Biochemist: Which surface does this nanobody cover on its target, a GNAT family acetyltransferase from Sporolactobacillus?

The target sequence is: MELKKGTNRFYMLDGDKEIGEVTFTEDPPTVLSINHTFVDSNYRGKGIAQQLIQAVVALAMNNQKRIKPVCSYAQALFKRNKDYAAIEYHE

The starting nanobody is: QVQLVEYGGGSVQAGGYLRLSCVASGSTFSINVMGWYRQAPGKERELVASINSRGLAIYADSVKGRFTISRDNAKNTVYLQMNSLKPEDTAVYYCAAISLGVTYYVYWGQGTQVTVSS

Structural biologist: It covers a strand and a neighbouring helical surface. The binder's CDR3 loop runs along the target strand from Glu2 to Lys5 and reaches the helix bearing Ala55, Ala58 and Leu59. CDR1 and CDR2 gather around target Met61, Asn62 and Gln64, while the framework meets target Asp83. Numbering is sequential along each chain, with no antibody scheme. Every structure and binding outcome here comes from computation rather than experiment.

Biochemist: Is the double substitution Y59W/L100Y expected to increase the binder's affinity for the target?

Structural biologist: No; a large decrease is expected. Binder Tyr59 in CDR2 only grazes target Ala86, whereas Leu100 in CDR3 rests against target Ala58, Leu59 and Asn62. The variant cannot be placed reliably on the target. A tyrosine ring may be too bulky against that helix, but either substitution could be responsible.

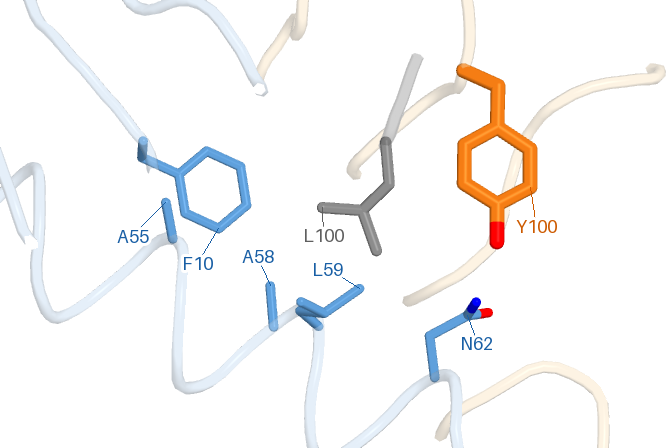
L100Y is laid onto the earlier design's pose, with the old side chain gray, the new one orange, and target Phe10, Ala55, Ala58, Leu59 and Asn62 blue. In every panel, a dashed line is a polar contact in that particular model; the text follows the consensus of the predictions, so the two can differ.

Biochemist: Does Y105F cost us anything in binding?

Structural biologist: Yes, a great deal of predicted binding is lost. Binder Tyr105 in CDR3 lightly contacts target Glu2, and the phenylalanine variant has no dependable bound structure. Removing the hydroxyl may leave a poorer neighbour for the carboxylate, though so light a contact hardly explains so large a loss.

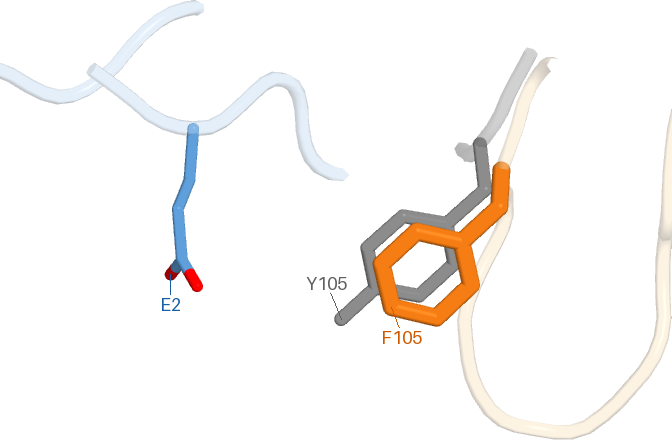
Y105F is laid onto the earlier design's pose beside target Glu2.

Biochemist: Should the T103S variant be considered a downgrade from the running best?

Structural biologist: Yes, a predicted downgrade. Binder Thr103 in CDR3 hydrogen bonds to target Lys4 and lies against it. Serine keeps the hydroxyl, but its contacts are uncertain. Threonine's methyl group probably helps with packing or with keeping the backbone extended.

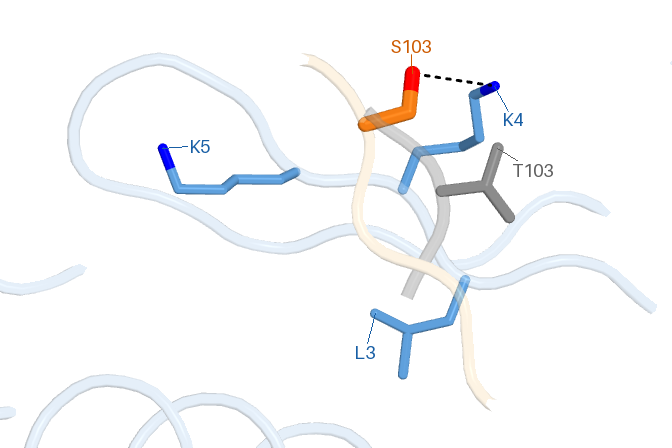
T103S is shown with target Leu3, Lys4 and Lys5.

Biochemist: Is L56Y/L100H expected to raise affinity?

Structural biologist: No; a large drop is expected. Binder Leu56 in CDR2 leans on target Gln64, and binder Leu100 on the target helix. With both replaced by more polar rings, no convincing complex emerges. The small, nonpolar target Ala58 may suit leucine better than histidine, but the two effects cannot be separated.

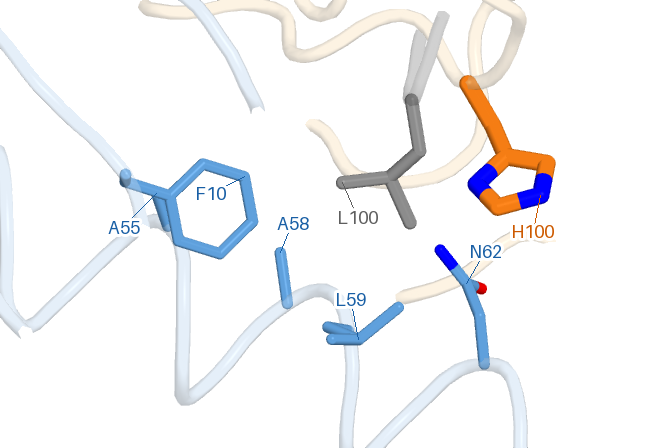
L100H is shown with target Phe10, Ala55, Ala58, Leu59 and Asn62.

Biochemist: Does Y104L cost any binding?

Structural biologist: Yes, predicted binding falls. Binder Tyr104 in CDR3 makes a backbone hydrogen bond with target Leu3 and nestles against both that residue and Ala55. The leucine variant's placement is unresolved. Leucine could offer the same backbone bond, so I suspect it lacks the broad ring needed to cover this nonpolar patch.

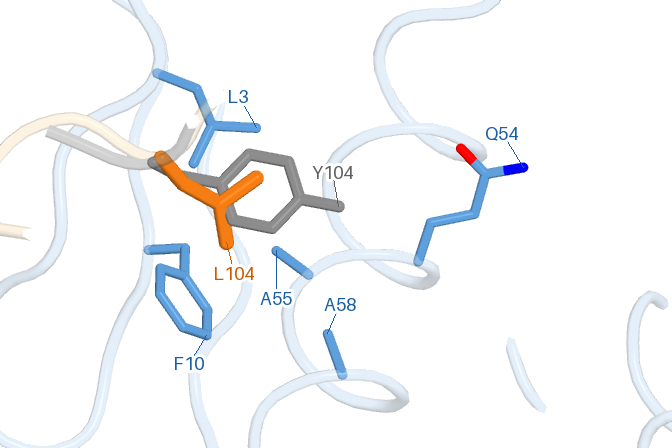
Y104L is shown with target Leu3, Phe10, Gln54, Ala55 and Ala58.

Biochemist: Would V102D be a downgrade from the running best, which is still the starting design?

Structural biologist: No, a large predicted upgrade, and it is carried forward. At this CDR3 position, valine and aspartate make the same backbone hydrogen bond with target Lys5, so the contacts alone don't explain the gain. A negative charge plausibly suits the neighbourhood of target Lys4 and Lys5, although no salt bridge appears.

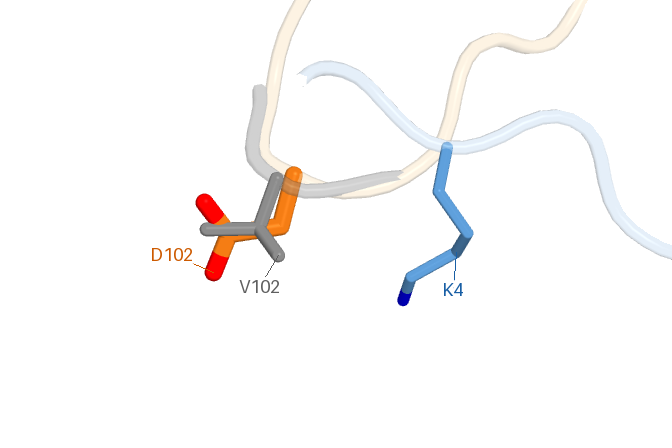
V102D is shown with target Lys4.

Biochemist: On that new running best, is S53N/D102V expected to increase affinity?

Structural biologist: No; a large decrease is expected. Binder Ser53 in CDR2 has no lasting target contact, while Asp102 pairs with the backbone of target Lys5. The variant's binding geometry is uncertain. Giving up the aspartate is the likely cause, though the new asparagine could contribute.

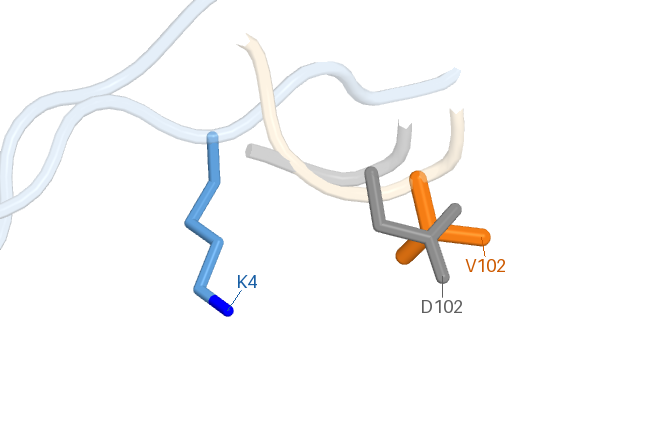
D102V is shown with target Lys4.

Biochemist: Is there a binding cost to G101S?

Structural biologist: Yes, modelled binding weakens. Binder Gly101 in CDR3 only brushes target Lys5, and serine does the same, so the contacts offer no explanation. Glycine may allow a backbone turn that is less comfortable for a residue with a side chain.

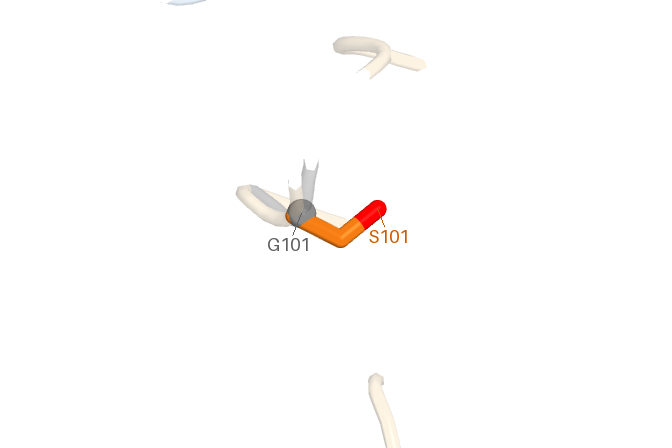
G101S is shown with no target residue close enough to draw.

Biochemist: Should we count I98V/Y105R as a downgrade?

Structural biologist: No, a predicted upgrade, and both substitutions join V102D in the running best. In CDR3, Arg105 forms a salt bridge with target Glu2, which tyrosine only skimmed. Meanwhile, shortening binder Ile98 to valine reduces its packing against target Ala58 to a glancing touch. The new charge pair is an attractive explanation, but neither substitution is seen alone, so the credit belongs to the two together.

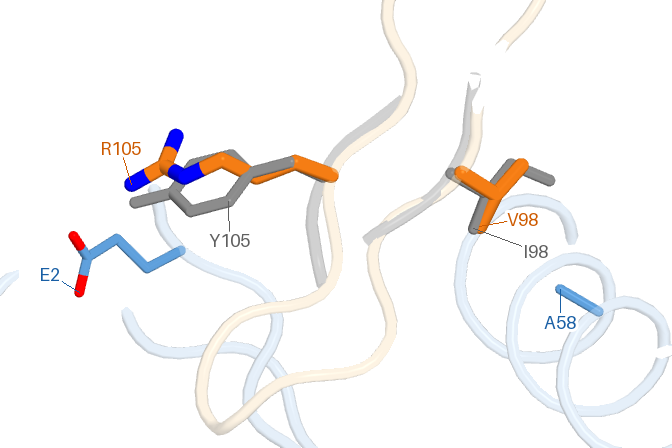
I98V/Y105R is shown with target Glu2 and Ala58.

Biochemist: Should we expect higher affinity from V33Y?

Structural biologist: No; much lower affinity is expected. Binder Val33 in CDR1 sits against target Met61 and Asn62, and the tyrosine variant finds no trustworthy fit. A compact side chain already reaches the helix here, so a large ring probably has too little room.

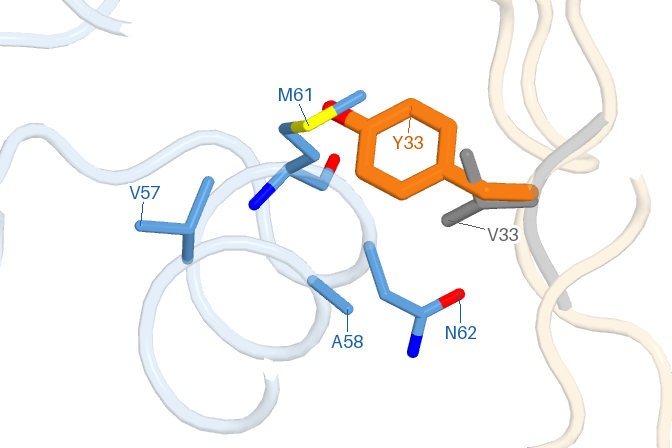
V33Y is laid onto the earlier design's pose with target Val57, Ala58, Met61 and Asn62.

Biochemist: Does Y59E cost us anything?

Structural biologist: No cost; predicted binding holds about level, and the running best keeps Tyr59. Both side chains make only marginal contact with target Ala86. Tolerance of such a different residue suggests that this binder position contributes little to the interface.

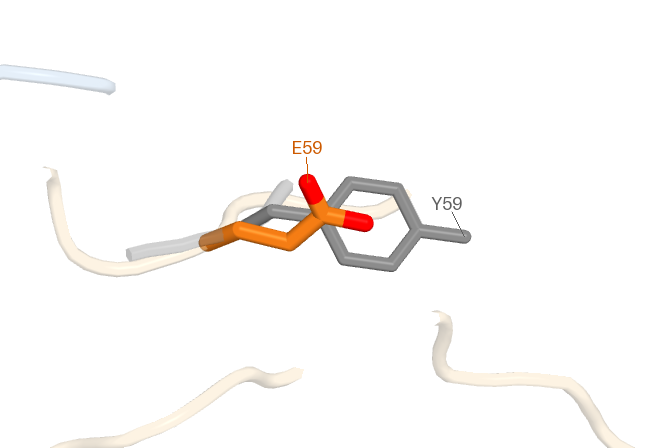
Y59E is shown with no target residue near enough to draw.

Biochemist: Is the N32V variant a step down from the running best?

Structural biologist: Yes, a large predicted step down. Binder Asn32 in CDR1 lies against target Asn62, as does valine, but the surrounding contacts shift. Binder Val33 loses target Asn62, and binder Leu100 leaves target Ala58 and Asn62 for Phe10. Binder Tyr104 gains target Gln54. I infer that a branched, nonpolar residue beside the target's amide disturbs how the loops sit on the helix.

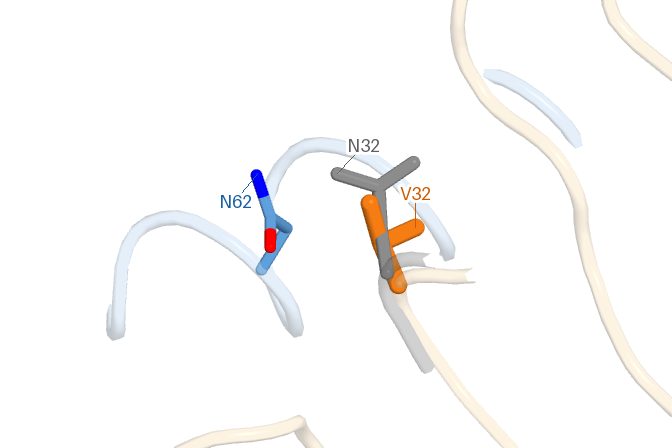
N32V is shown with target Asn62.

Biochemist: Is N32Y/S53T expected to improve affinity?

Structural biologist: No; a steep decline is expected. Binder Asn32 and Ser53 both border target Asn62 in the running best, the serine only faintly. The variant's contacts cannot be assigned with confidence. Extra bulk may crowd that asparagine, though the blame cannot be pinned on either substitution.

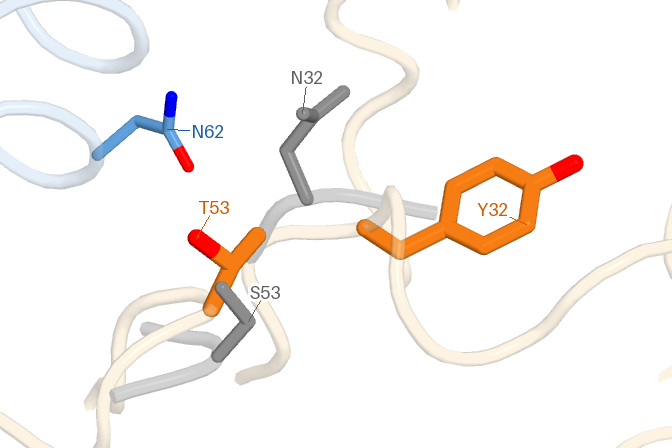
N32Y/S53T is laid onto the earlier design's pose beside target Asn62.

Biochemist: Does Y104L carry a cost now that the CDR3 around it has changed?

Structural biologist: Yes, a large one in predicted binding. Binder Tyr104 still pairs with the backbone of target Leu3 and covers Leu3 and Ala55, and leucine again leaves the complex ill defined. Losses in both backgrounds strengthen the case that this patch prefers tyrosine's broad side chain.

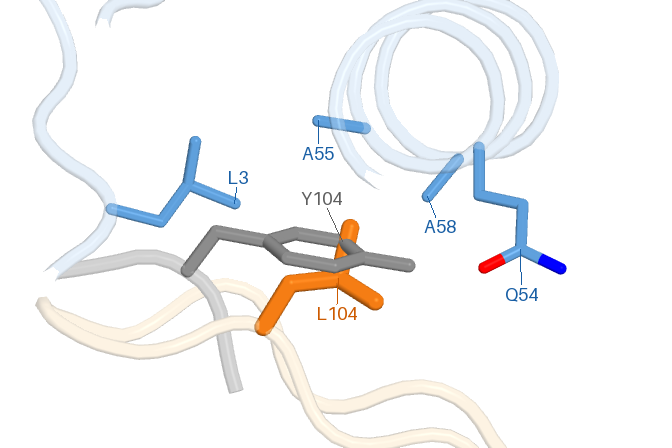
Y104L is shown with target Leu3, Gln54, Ala55 and Ala58.

Biochemist: Would you call N32L a downgrade?

Structural biologist: Yes, a severe predicted downgrade. Binder Asn32 contacts target Asn62, whereas leucine yields no reliable arrangement. Leucine is close to asparagine in size and shape, so this result, together with the valine variant, suggests that the polar amide matters.

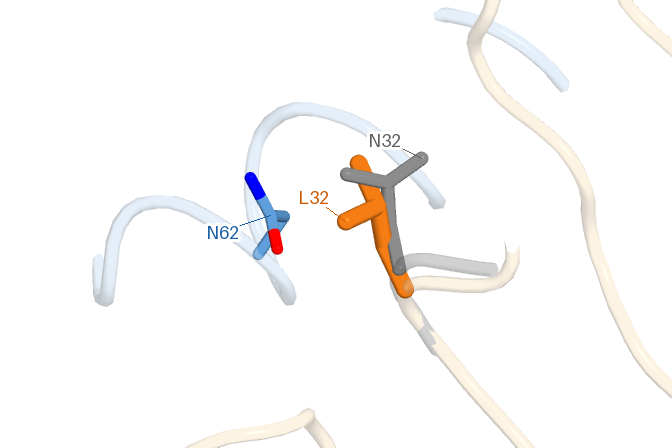
N32L is shown with target Asn62.

Biochemist: Is an increase in affinity expected from N52Q/S53D?

Structural biologist: No; a large decrease is expected. Binder Asn52 in CDR2 hydrogen bonds to the backbone of target Met61, and binder Ser53 just reaches target Asn62. Where the variant sits is unclear. Glutamine may be too long for that bond, or aspartate may be unwelcome near the carbonyls at the helix end.

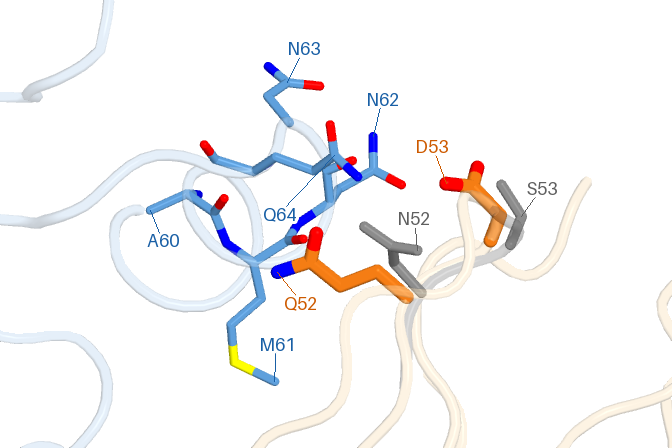
N52Q/S53D is laid onto the earlier design's pose with target Ala60, Met61, Asn62, Asn63 and Gln64.

Biochemist: Do we lose any binding with D102V alone?

Structural biologist: Yes, computed binding drops sharply. The backbone hydrogen bond to target Lys5 survives, so that contact doesn't account for the difference. This reversal isolates the binder's aspartate side chain, and it fits the idea of a general attraction to the target's nearby lysines.

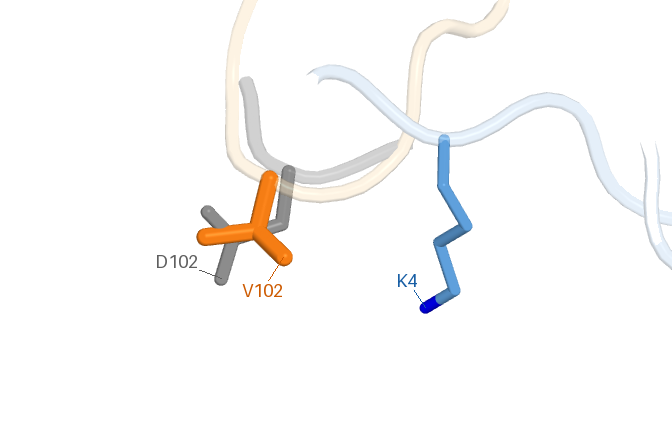
D102V is shown beside target Lys4.

Biochemist: Should L100Y by itself be considered a downgrade?

Structural biologist: Yes, a large predicted downgrade. Binder Leu100 fits against the target helix around Ala58 and Asn62, and tyrosine gives no credible docking. This time the loss belongs to one substitution. All the variants with a ring here fare badly, which suggests a space better shaped for leucine.

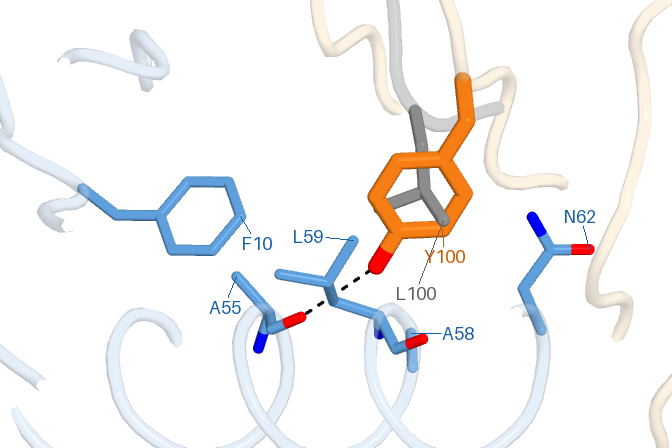
L100Y is shown with target Phe10, Ala55, Ala58, Leu59 and Asn62.

Biochemist: Is I31F expected to increase affinity?

Structural biologist: Yes, an increase is expected, and the substitution is kept. Neither isoleucine nor phenylalanine at this CDR1 position makes a persistent target contact. However, neighbouring binder Asn32 gains a hydrogen bond to target Asn62, while binder Leu100 loses touch with target Leu59. The benefit may be indirect, with the ring adjusting CDR1 so that the two amides align.

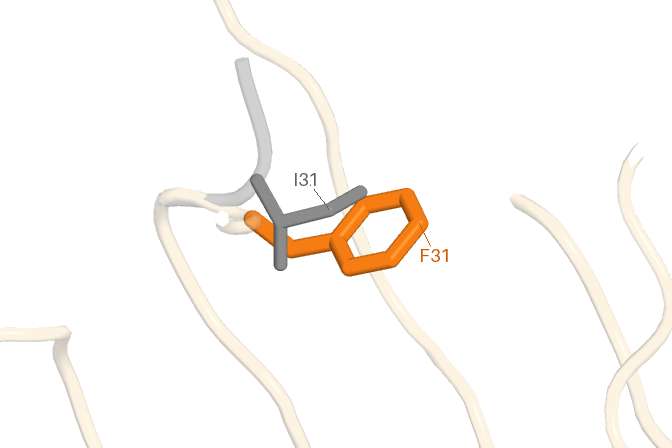
I31F is shown with no target residue close enough to draw.

Biochemist: Which design comes out best overall?

Structural biologist: The one carrying I31F/I98V/V102D/Y105R. It is predicted to bind far better than the starting nanobody, and its interface is modelled with confidence.

Its sequence is: QVQLVEYGGGSVQAGGYLRLSCVASGSTFSFNVMGWYRQAPGKERELVASINSRGLAIYADSVKGRFTISRDNAKNTVYLQMNSLKPEDTAVYYCAAVSLGDTYRVYWGQGTQVTVSS

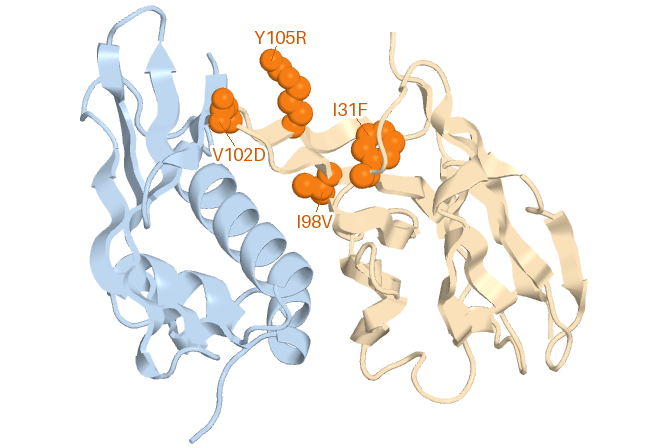
The whole final complex is shown with the target pale blue, the binder pale orange, and the side chains that differ from the start as orange spheres.

Biochemist: So what does this target want from a binder?

Structural biologist: Along the target strand, the predictions favor a CDR3 that pairs backbone to backbone and complements the charges. That means binder Asp102 near the target's lysines, Thr103 hydrogen bonded to target Lys4, and Tyr104 covering target Leu3 and Ala55. Binder Arg105, favored together with Val98, supplies a positive charge opposite target Glu2.

Along the helix, they favor modest side chains: nonpolar Leu100 and Val33 on the binder, and its Asn32 amide facing target Asn62, perhaps helped by binder Phe31. The best design also retains Asn52, bonded to the backbone of target Met61, though that position is never varied alone.

On the binder, the predictions argue against bulky rings at positions 33 and 100, nonpolar replacements at 32, valine at 102, serine at 101 or 103, leucine at 104 and phenylalanine at 105. A light contact is no guarantee of freedom to substitute, since position 59 accepts glutamate while small changes at 101 and 105 lose predicted binding.